# Fitting a helical minibinder to the AbiEi antitoxin C-terminal domain

A glutamate stands out from one helix of the target, carrying its negative charge right beside a patch of leucines and phenylalanines. The target is an AbiEi antitoxin C-terminal domain-containing protein, and our binder is an 82-residue miniprotein that lays two helices across this mixed surface.

Target sequence: MDERHDVLLVGVNTDKHEAYALKRDKQIVRVAQGVYFRTGKDAEVLFELYGIRLAKFCFQSAALTHSTAWYRKPVDGRVFLGGDYPYKKSIAPYEGDFRIVQSMVHPKLTDDRMYELAKFEDPLGQFEMHCATPEMTLIHLMDATKKNVEKHLPEQEMDKIFEQLQLKYGSKASTLAALETIAQAAEKTNEFERLLKHFFSQRRRS

Starting binder: SRERLRRLQAEDEEVVLKYAATFMQLRAAQRRAARDGGSGGQMAEIARLDRRRAALNARLLELGRQMVAVNAIIAEEERRQQ

Computed backbone of the complex, before any changes:
């Protein structure tokens, strides 16, 4: 079995001294603090494989949000999350068009109506990370921001989330009641109003 | 029982649309009151819309309970027919 790793994380599968030596010998390149990719590997392919693990490594307390929470993988070189930094933070590696984006702050990770602990797997093995529930994902997708087009979902994918929730709750009515309760607890009443307009306006009806 | 389910589903869809419209009316009234300082007439309109929203929400919950009950009856009938 080949134990050489294409992604090295200081304190996980390497240490500072080993990383320094490998970088000096040009066997790895620094992508972010404590994060290295093997020289000669396609950084965008590595991000597609490892991006969720990298997000967990770079952000101490975080939950996946928006499109990332639904797909549960990087999409078009992006991972979206809510985390503990008091400001918007983005980690963009030295090369390539990919980044990890904290687009919201202080997720209530202990509220299992909003966030659930999800299981992930990549070539380094299994791990867990908090991920917005389908309910909270729909609410997040109704924010007013136009930046980071990769954060959003096509209408067809939003319809799939709503249909999944209808099966979970048994009716449109019960789904709306759950979404309203969660949105109120998250202080996202404006997002709930947009959700209603999106799914239940006269335009959607016709 | 399937006819009853159809009637409940049709009412569910209609009540959901009324609920959504009322919620949006309530939010618009709240925004007007915040902008204009909250006159007595504006606060009365907000209270009326909120009562209507609560009544529609209660109706939605009742419809959900009724549909769960009807679906359980249908499932038992189909089980017995194997």
């Amino acid at each position: 079995m080949d134990e050489r790793h294409d992604v090295l994380l200081v304190g996980v599968n390497t240490d500072k001294h080993e990383a320094y030596a490998l970088k000096r010998d040009k066997q790895i390149v620094r992508v972010a603090q404590g994060v290295y990719f093997r020289t000669g590997k396609d950084a965008e392919v590595l991000f597609e494989l490892y991006g969720i693990r990298l997000a967990k490594f770079c952000f101490q307390s975080a939950a996946l949000t928006h499109s990332t929470a639904w797909y549960r993988k990087p999409v078009d070189g992006r991972v979206f999350l809510g985390g503990d930094y008091p400001y918007k933070k983005s980690i963009a590696p030295y090369e390539g068009d990919f980044r990890i984006v904290q687009s919201m702050v202080h997720p209530k990770l202990t509220d299992d109506r909003m966030y659930e602990l999800a299981k992930f797997e990549d070539p380094l093995g299994q791990f867990e990370m908090h991920c917005a529930t389908p309910e909270m994902t729909l609410i997040h997708l109704m924010d007013a921001t136009k930046k980071n087009v990769e954060k959003h979902l096509p209408e067809q994918e939003m319809d799939k989330i709503f249909e999944q929730l209808q099966l979970k709750y048994g009716s449109k009515a019960s789904t709306l009641a759950a979404l309203e309760t969660i949105a109120q607890a998250a202080e996202k009443t404006n997002e709930f109003e947009r959700l209603l307009k999106h799914f239940f306006s006269q335009r959607r009806r016709s | 029982s399937r006819e009853r389910l159809r009637r409940l589903q049709a009412e569910d869809e209609e009540v959901v649309l009324k609920y959504a419209a009322t919620f949006m009316q309530l939010r618009a009234a709240q925004r007007r009151a915040a902008r204009d300082g909250g006159s007595g007439g504006q606060m009365a309109e907000i209270a009326r819309l909120d009562r209507r929203r609560a009544a529609l929400n209660a109706r939605l919950l009742e419809l959900g309970r009724q549909m769960v009950a009807v679906n359980a009856i249908i499932a038992e009938e189909e089980r017995r027919q194997q």

All structures and outcomes here are computed predictions, unconfirmed by experiment.

That glutamate is Glu180, met at the start by the binder's Tyr19 and Arg53. Nearby, the binder's first helix covers the target's Leu176, Phe192, Leu196 and Phe200. Throughout, residues numbered above 82 belong to the target and the rest to the binder. Each variant is made from, and compared with, the best design so far, which we call the template.

## The flanks of the interface

Leu61, on the binder's second helix, only grazes the target's Ala177. Should Leu61→Asp count as a gain of binding? No, it is predicted to lose binding, so the starting design remains the template. Asp61 makes a hydrogen bond to Ser171, and Phe23 and Arg27 add contacts, but Leu17 leaves Phe200. The new bond may not repay the cost of replacing a helix-friendly, nonpolar side chain with a short, charged one.

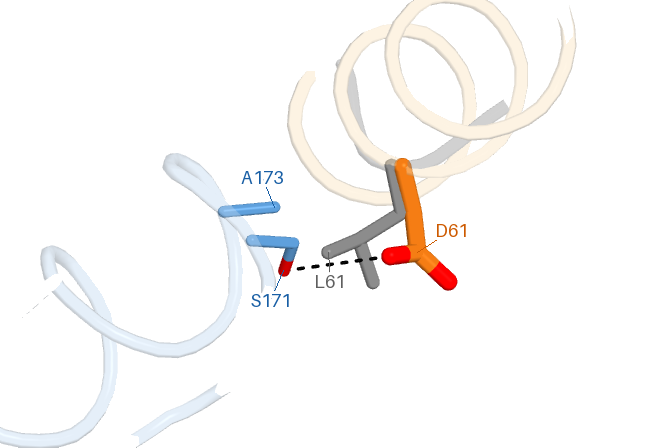
Leu61→Asp near Ser171 and Ala173, with the old binder laid onto the new pose, the old side chain gray, the new one orange and target residues blue. Here and below, any dashes link polar atoms that lie close in one sampled model; a bond that most other predictions lack is treated as absent in the text.

Further along that helix, Met67 brushes Ser171. Is the Met67→Asn variant a stronger or weaker binder than the template? Stronger, by prediction, and it becomes the new template. Asn67 lies lightly against Gly170 and Ser171, while Tyr19 settles against Glu180 and Asn57 gains a hydrogen bond to it. A small polar residue plausibly suits this target loop and lets the binder seat better.

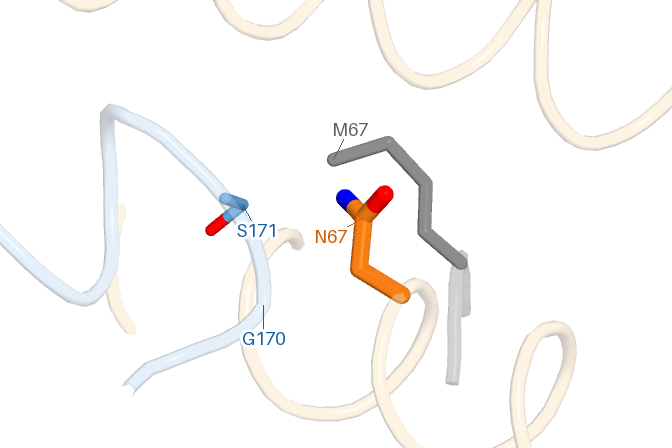
Met67→Asn beside the target's Gly170 and Ser171.

On the first helix, Arg31 forms a salt bridge with Glu193. Would you expect Arg31→His to help the binder engage? No, it is expected to hinder engagement, and we keep arginine. His31 finds no lasting partner, and Phe23 loses touch with Thr189. Histidine, shorter and mostly uncharged, probably cannot replace arginine's reach or its attraction to the carboxylate.

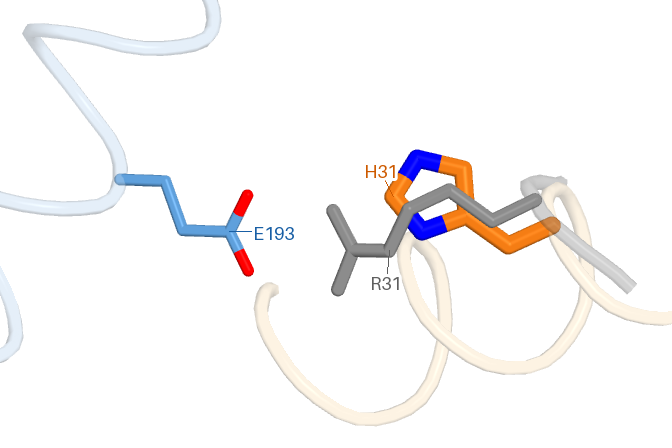
Arg31→His with the target's Glu193.

## Around Glu180 and outward along the helices

Tyr19 rests against Leu176, Glu180 and Phe192 and hydrogen-bonds to that glutamate. What is your verdict on Tyr19→Glu: a help, a hindrance or neither? A severe hindrance to predicted binding, so Tyr19 stays. The binder can no longer be placed reliably, leaving no new contacts to read. The likely trouble is that the edit removes an aromatic ring and brings a negative charge toward Glu180.

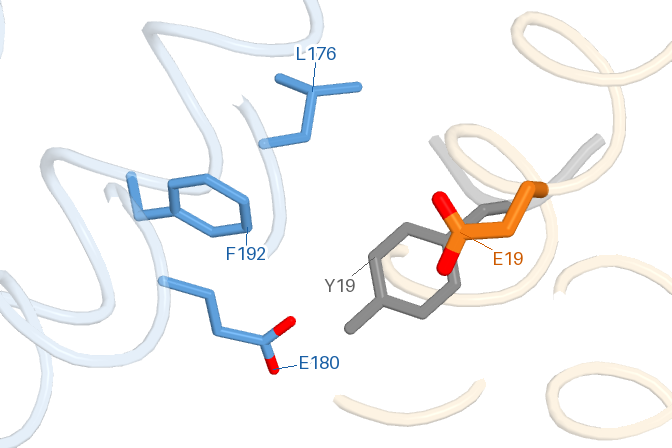
Tyr19→Glu with the target's Leu176, Glu180 and Phe192.

Asn71, on the second helix, has no regular partner on the target. Frankly, is Asn71→Ala good or bad news for binding? The prediction is neutral news, and the template keeps asparagine. Alanine makes no consistent contact either, which suggests that the position lies outside the working interface.

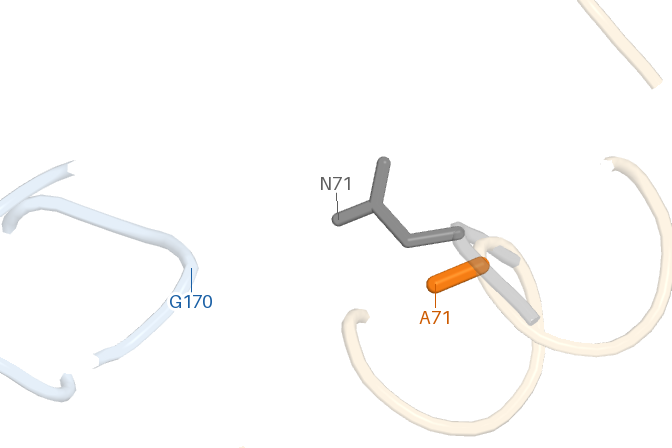
Asn71→Ala with the target's Gly170.

Met24, on the first helix, leans on Lys197. How does Met24→Asn measure up against the template? It probably underperforms in modelled binding and is set aside. Asn24 still touches Lys197, so the contacts alone do not explain the drop. Perhaps methionine suits the hydrocarbon stem of the lysine better than a short amide does.

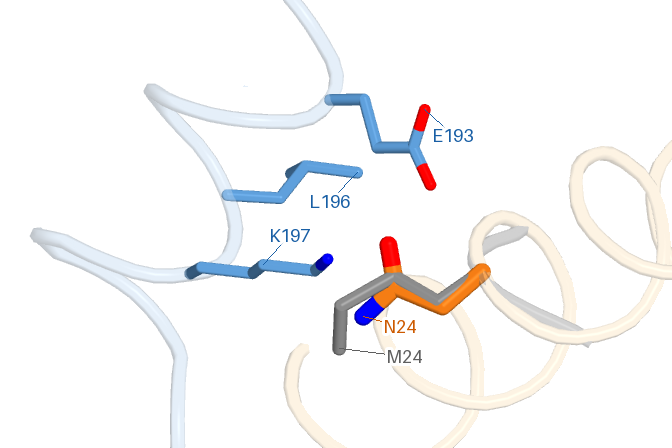
Met24→Asn with the target's Glu193, Leu196 and Lys197.

Return to Tyr19, with its ring against Leu176 and Phe192 and its hydrogen bond to Glu180. Should Tyr19→Arg be considered a gain-of-binding variant? No, predicted binding falls sharply, and tyrosine stays. Again no trustworthy arrangement of the complex emerges. Since even a charge complementary to Glu180 fails, the site seems to need tyrosine's combination of a flat, nonpolar ring and a hydrogen-bonding tip.

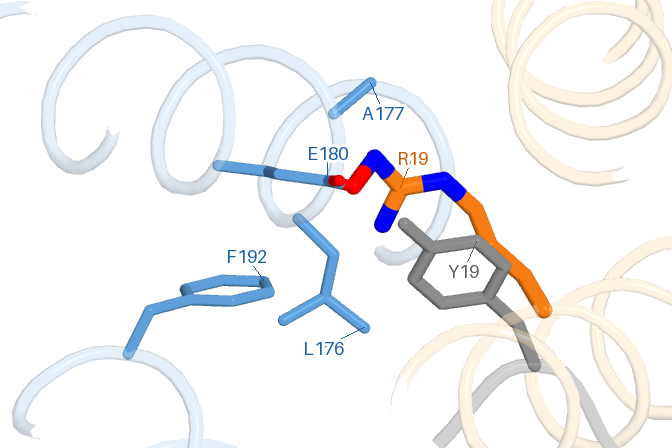
Tyr19→Arg with the target's Leu176, Ala177, Glu180 and Phe192.

From the second helix, Asn57 also hydrogen-bonds to Glu180. Does Asn57→His make a stronger or weaker binder? A stronger one, as computed, and the template now carries Asn57→His/Met67→Asn. Yet His57 only skims Glu180 in this structure, so the contacts offer no clear explanation. Its ring may fill the space beside the target helix better than the amide does.

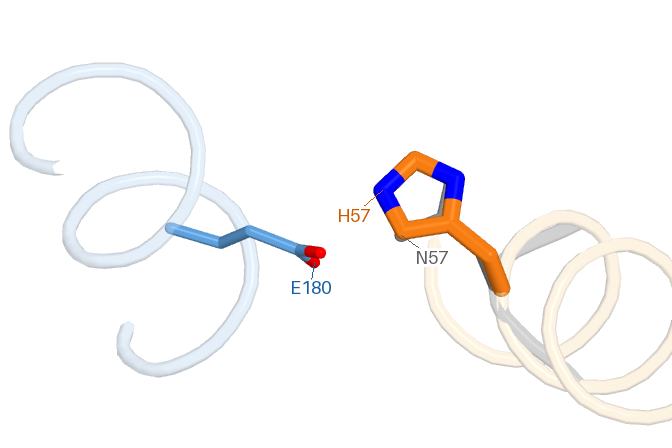
Asn57→His beside the target's Glu180.

## Ala173 and the hydrophobic patch

Asp12, early in the first helix, sits against Ala173 and hydrogen-bonds to its backbone. Would you expect Asp12→Ala to help engagement? No, the prediction is that it hinders, and aspartate stays. Ala12 loses the bond and scarcely reaches Ala173, and Tyr19 slips off Leu176, although Phe23, Met24 and His57 gain contacts. Ala173 lies near the start of a target helix, where free backbone NH groups probably welcome a carboxylate.

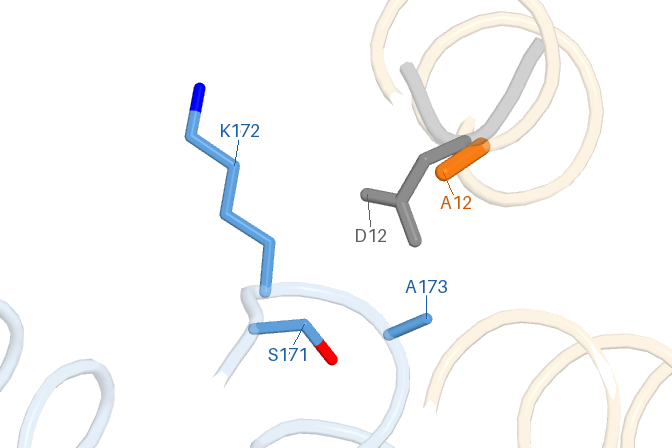
Asp12→Ala with the target's Ser171, Lys172 and Ala173.

One turn along, Val16 nestles among Lys172, Ala173, Leu176 and Phe200. Is Val16→Arg a help, a hindrance or neither? A large hindrance in the prediction, and it is not kept. Arg16 misses Leu176, the binder shifts, Asp12 lets go of Ala173, and Glu13 loses its salt bridge to Lys172. A positive charge likely sits poorly on a nonpolar patch next to a lysine.

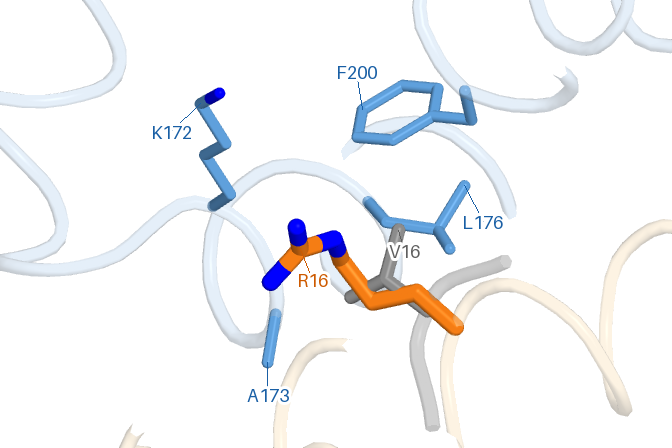
Val16→Arg among the target's Lys172, Ala173, Leu176 and Phe200.

Phe23 spreads across Thr189, Phe192, Glu193 and Leu196. In plain terms, is Phe23→Leu good or bad news? Bad news: predicted binding suffers, so phenylalanine remains. Leu23 holds only Phe192 and Leu196, and Ala20 parts from Leu196, though Arg27 gains a bond to the backbone of Thr189. Leucine is also hydrophobic, so the breadth of the ring appears to be what is missed.

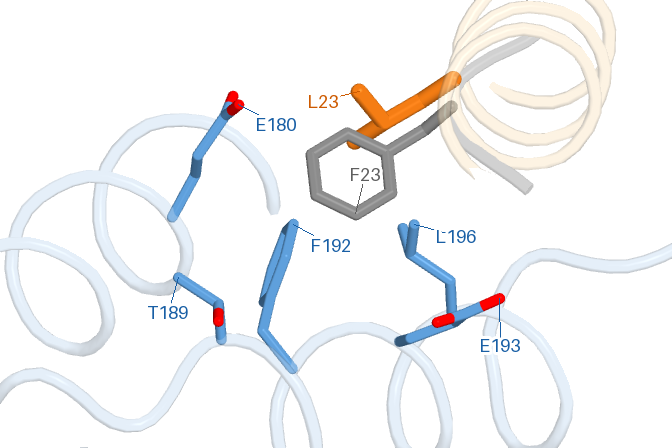
Phe23→Leu with the target's Glu180, Thr189, Phe192, Glu193 and Leu196.

Next door, Met24 still rests on Lys197. How would you rate Met24→Phe against the template? It probably matches it in computed binding, and methionine stays. Phe24 reaches Glu193 and Leu196 as well as Lys197. Elsewhere Leu17 meets Arg203, and Tyr19 meets Leu196 while Ala20 loses it. The larger ring may rearrange the packing without improving it.

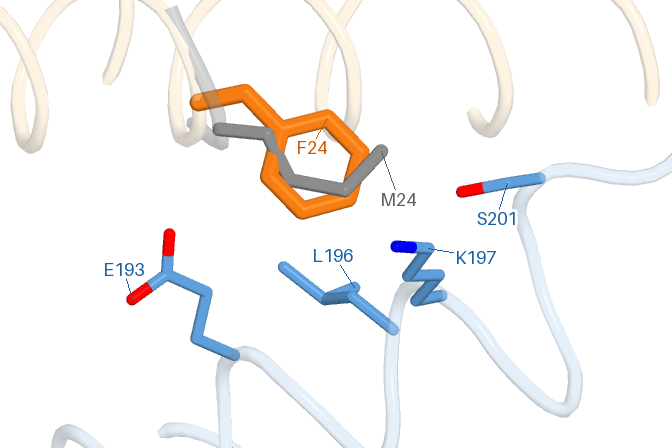
Met24→Phe with the target's Glu193, Leu196, Lys197 and Ser201.

Glutamine would offer Lys197 a side chain of about the same length as Met24. Does Met24→Gln count as a gain of binding? No, it is a predicted loss, and the template is unchanged. Gln24 keeps the contact with Lys197, so no missing partner accounts for the result. With both amides worse and phenylalanine level, nonpolar character seems to matter more here than length.

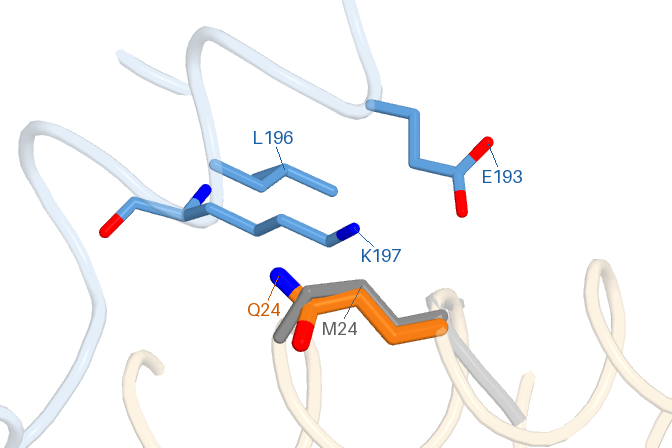
Met24→Gln with the target's Glu193, Leu196 and Lys197.

## Along the target helix from Lys172 to Thr181

Consider Asp12 again, bonded to the backbone of Ala173. Is the Asp12→Tyr variant stronger or weaker than the template? Much weaker, by prediction, and it is dropped. Tyr12 touches Ala173 without the hydrogen bond, and both Glu13 and Val16 lose Lys172, despite added contacts from Phe23, His57 and Leu61. Like alanine, tyrosine lacks the carboxylate, and its bulk may further disturb this end of the site.

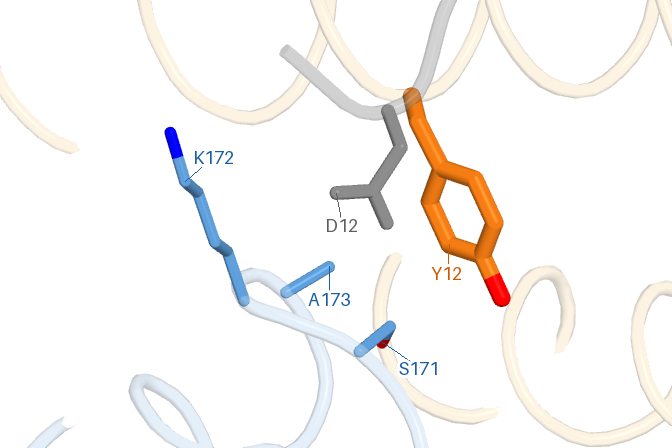
Asp12→Tyr with the target's Ser171, Lys172 and Ala173.

Val16 remains in contact with Lys172, Ala173, Leu176 and Phe200. Would you expect Val16→Tyr to help the binder engage? Yes, it is predicted to help, and it joins the template. Tyr16 gives up Lys172 but keeps Ala173, Leu176 and Phe200. Asp12 trades Ala173 for a hydrogen bond to Ser171, Glu13 moves its salt bridge from Lys172 to Arg203, and Phe23 reaches Glu180. A large side chain seems welcome if it can cover the nonpolar patch while its neighbours find new partners.

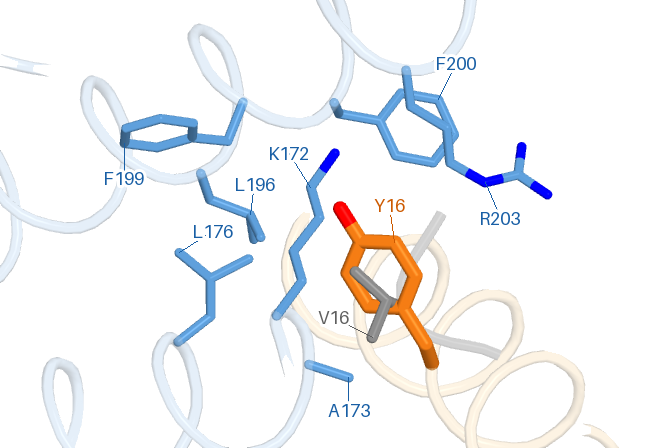
Val16→Tyr among the target's Lys172, Ala173, Leu176, Leu196, Phe199, Phe200 and Arg203.

In this template, Leu61 lies against Ala177 and Ala178. What is your verdict on Leu61→Tyr: help, hindrance or neither? A hindrance to modelled binding, so leucine stays. Tyr61 makes no sustained contact with the target. Since aspartate also fares worse here, these small alanines probably suit a medium-sized aliphatic partner.

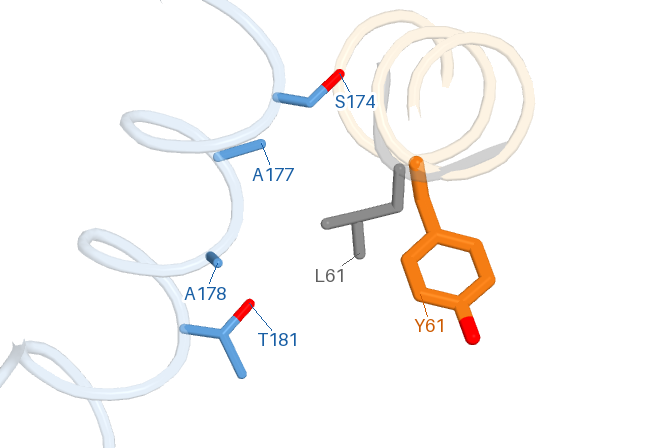
Leu61→Tyr with the target's Ser174, Ala177, Ala178 and Thr181.

## The whole interface

The best design carries Val16→Tyr/Asn57→His/Met67→Asn. It is predicted to bind far better than the starting design, and its interface is modelled with confidence.

Final binder: SRERLRRLQAEDEEVYLKYAATFMQLRAAQRRAARDGGSGGQMAEIARLDRRRAALHARLLELGRQNVAVNAIIAEEERRQQ

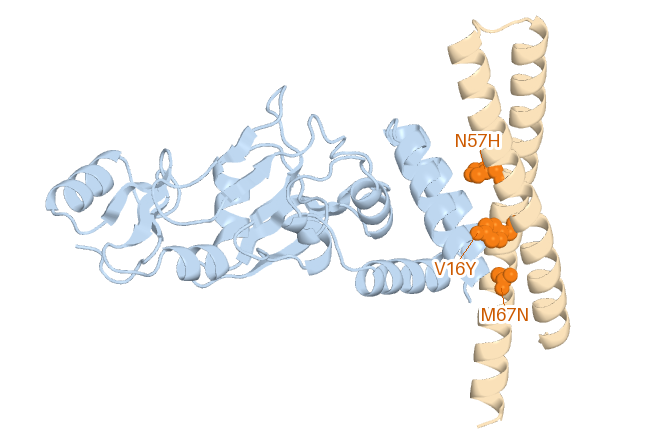
The final complex, with the target pale blue, the binder pale orange and the side chains that differ from the start shown as orange spheres.

So what does this target want from a binder? On the first helix, the predictions favor an aromatic core: Tyr16 over Leu176 and Phe200, Tyr19 hydrogen-bonded to Glu180, and Phe23 across Phe192 and Leu196, with methionine or phenylalanine at position 24. Charged residues frame that core. At one end, Asp12 bonds to Ser171 and Glu13 pairs with Arg203, while at the other, Arg27 and Arg31 pair with Glu193.

On the second helix, they favor histidine at 57, which in the final model joins Arg53 at Glu180 and hydrogen-bonds to Thr181 and the backbone of Ala177. They also favor leucine at 61 against the target's alanines, and a small polar asparagine at 67 beside the Gly170 loop.

The predictions argue most strongly against a charge at binder position 19, arginine at 16 and tyrosine at 12. They also disfavor trimming Asp12 to alanine, shrinking Phe23 to leucine, placing an amide at 24, giving up the salt bridge at 31, and replacing Leu61 with aspartate or tyrosine.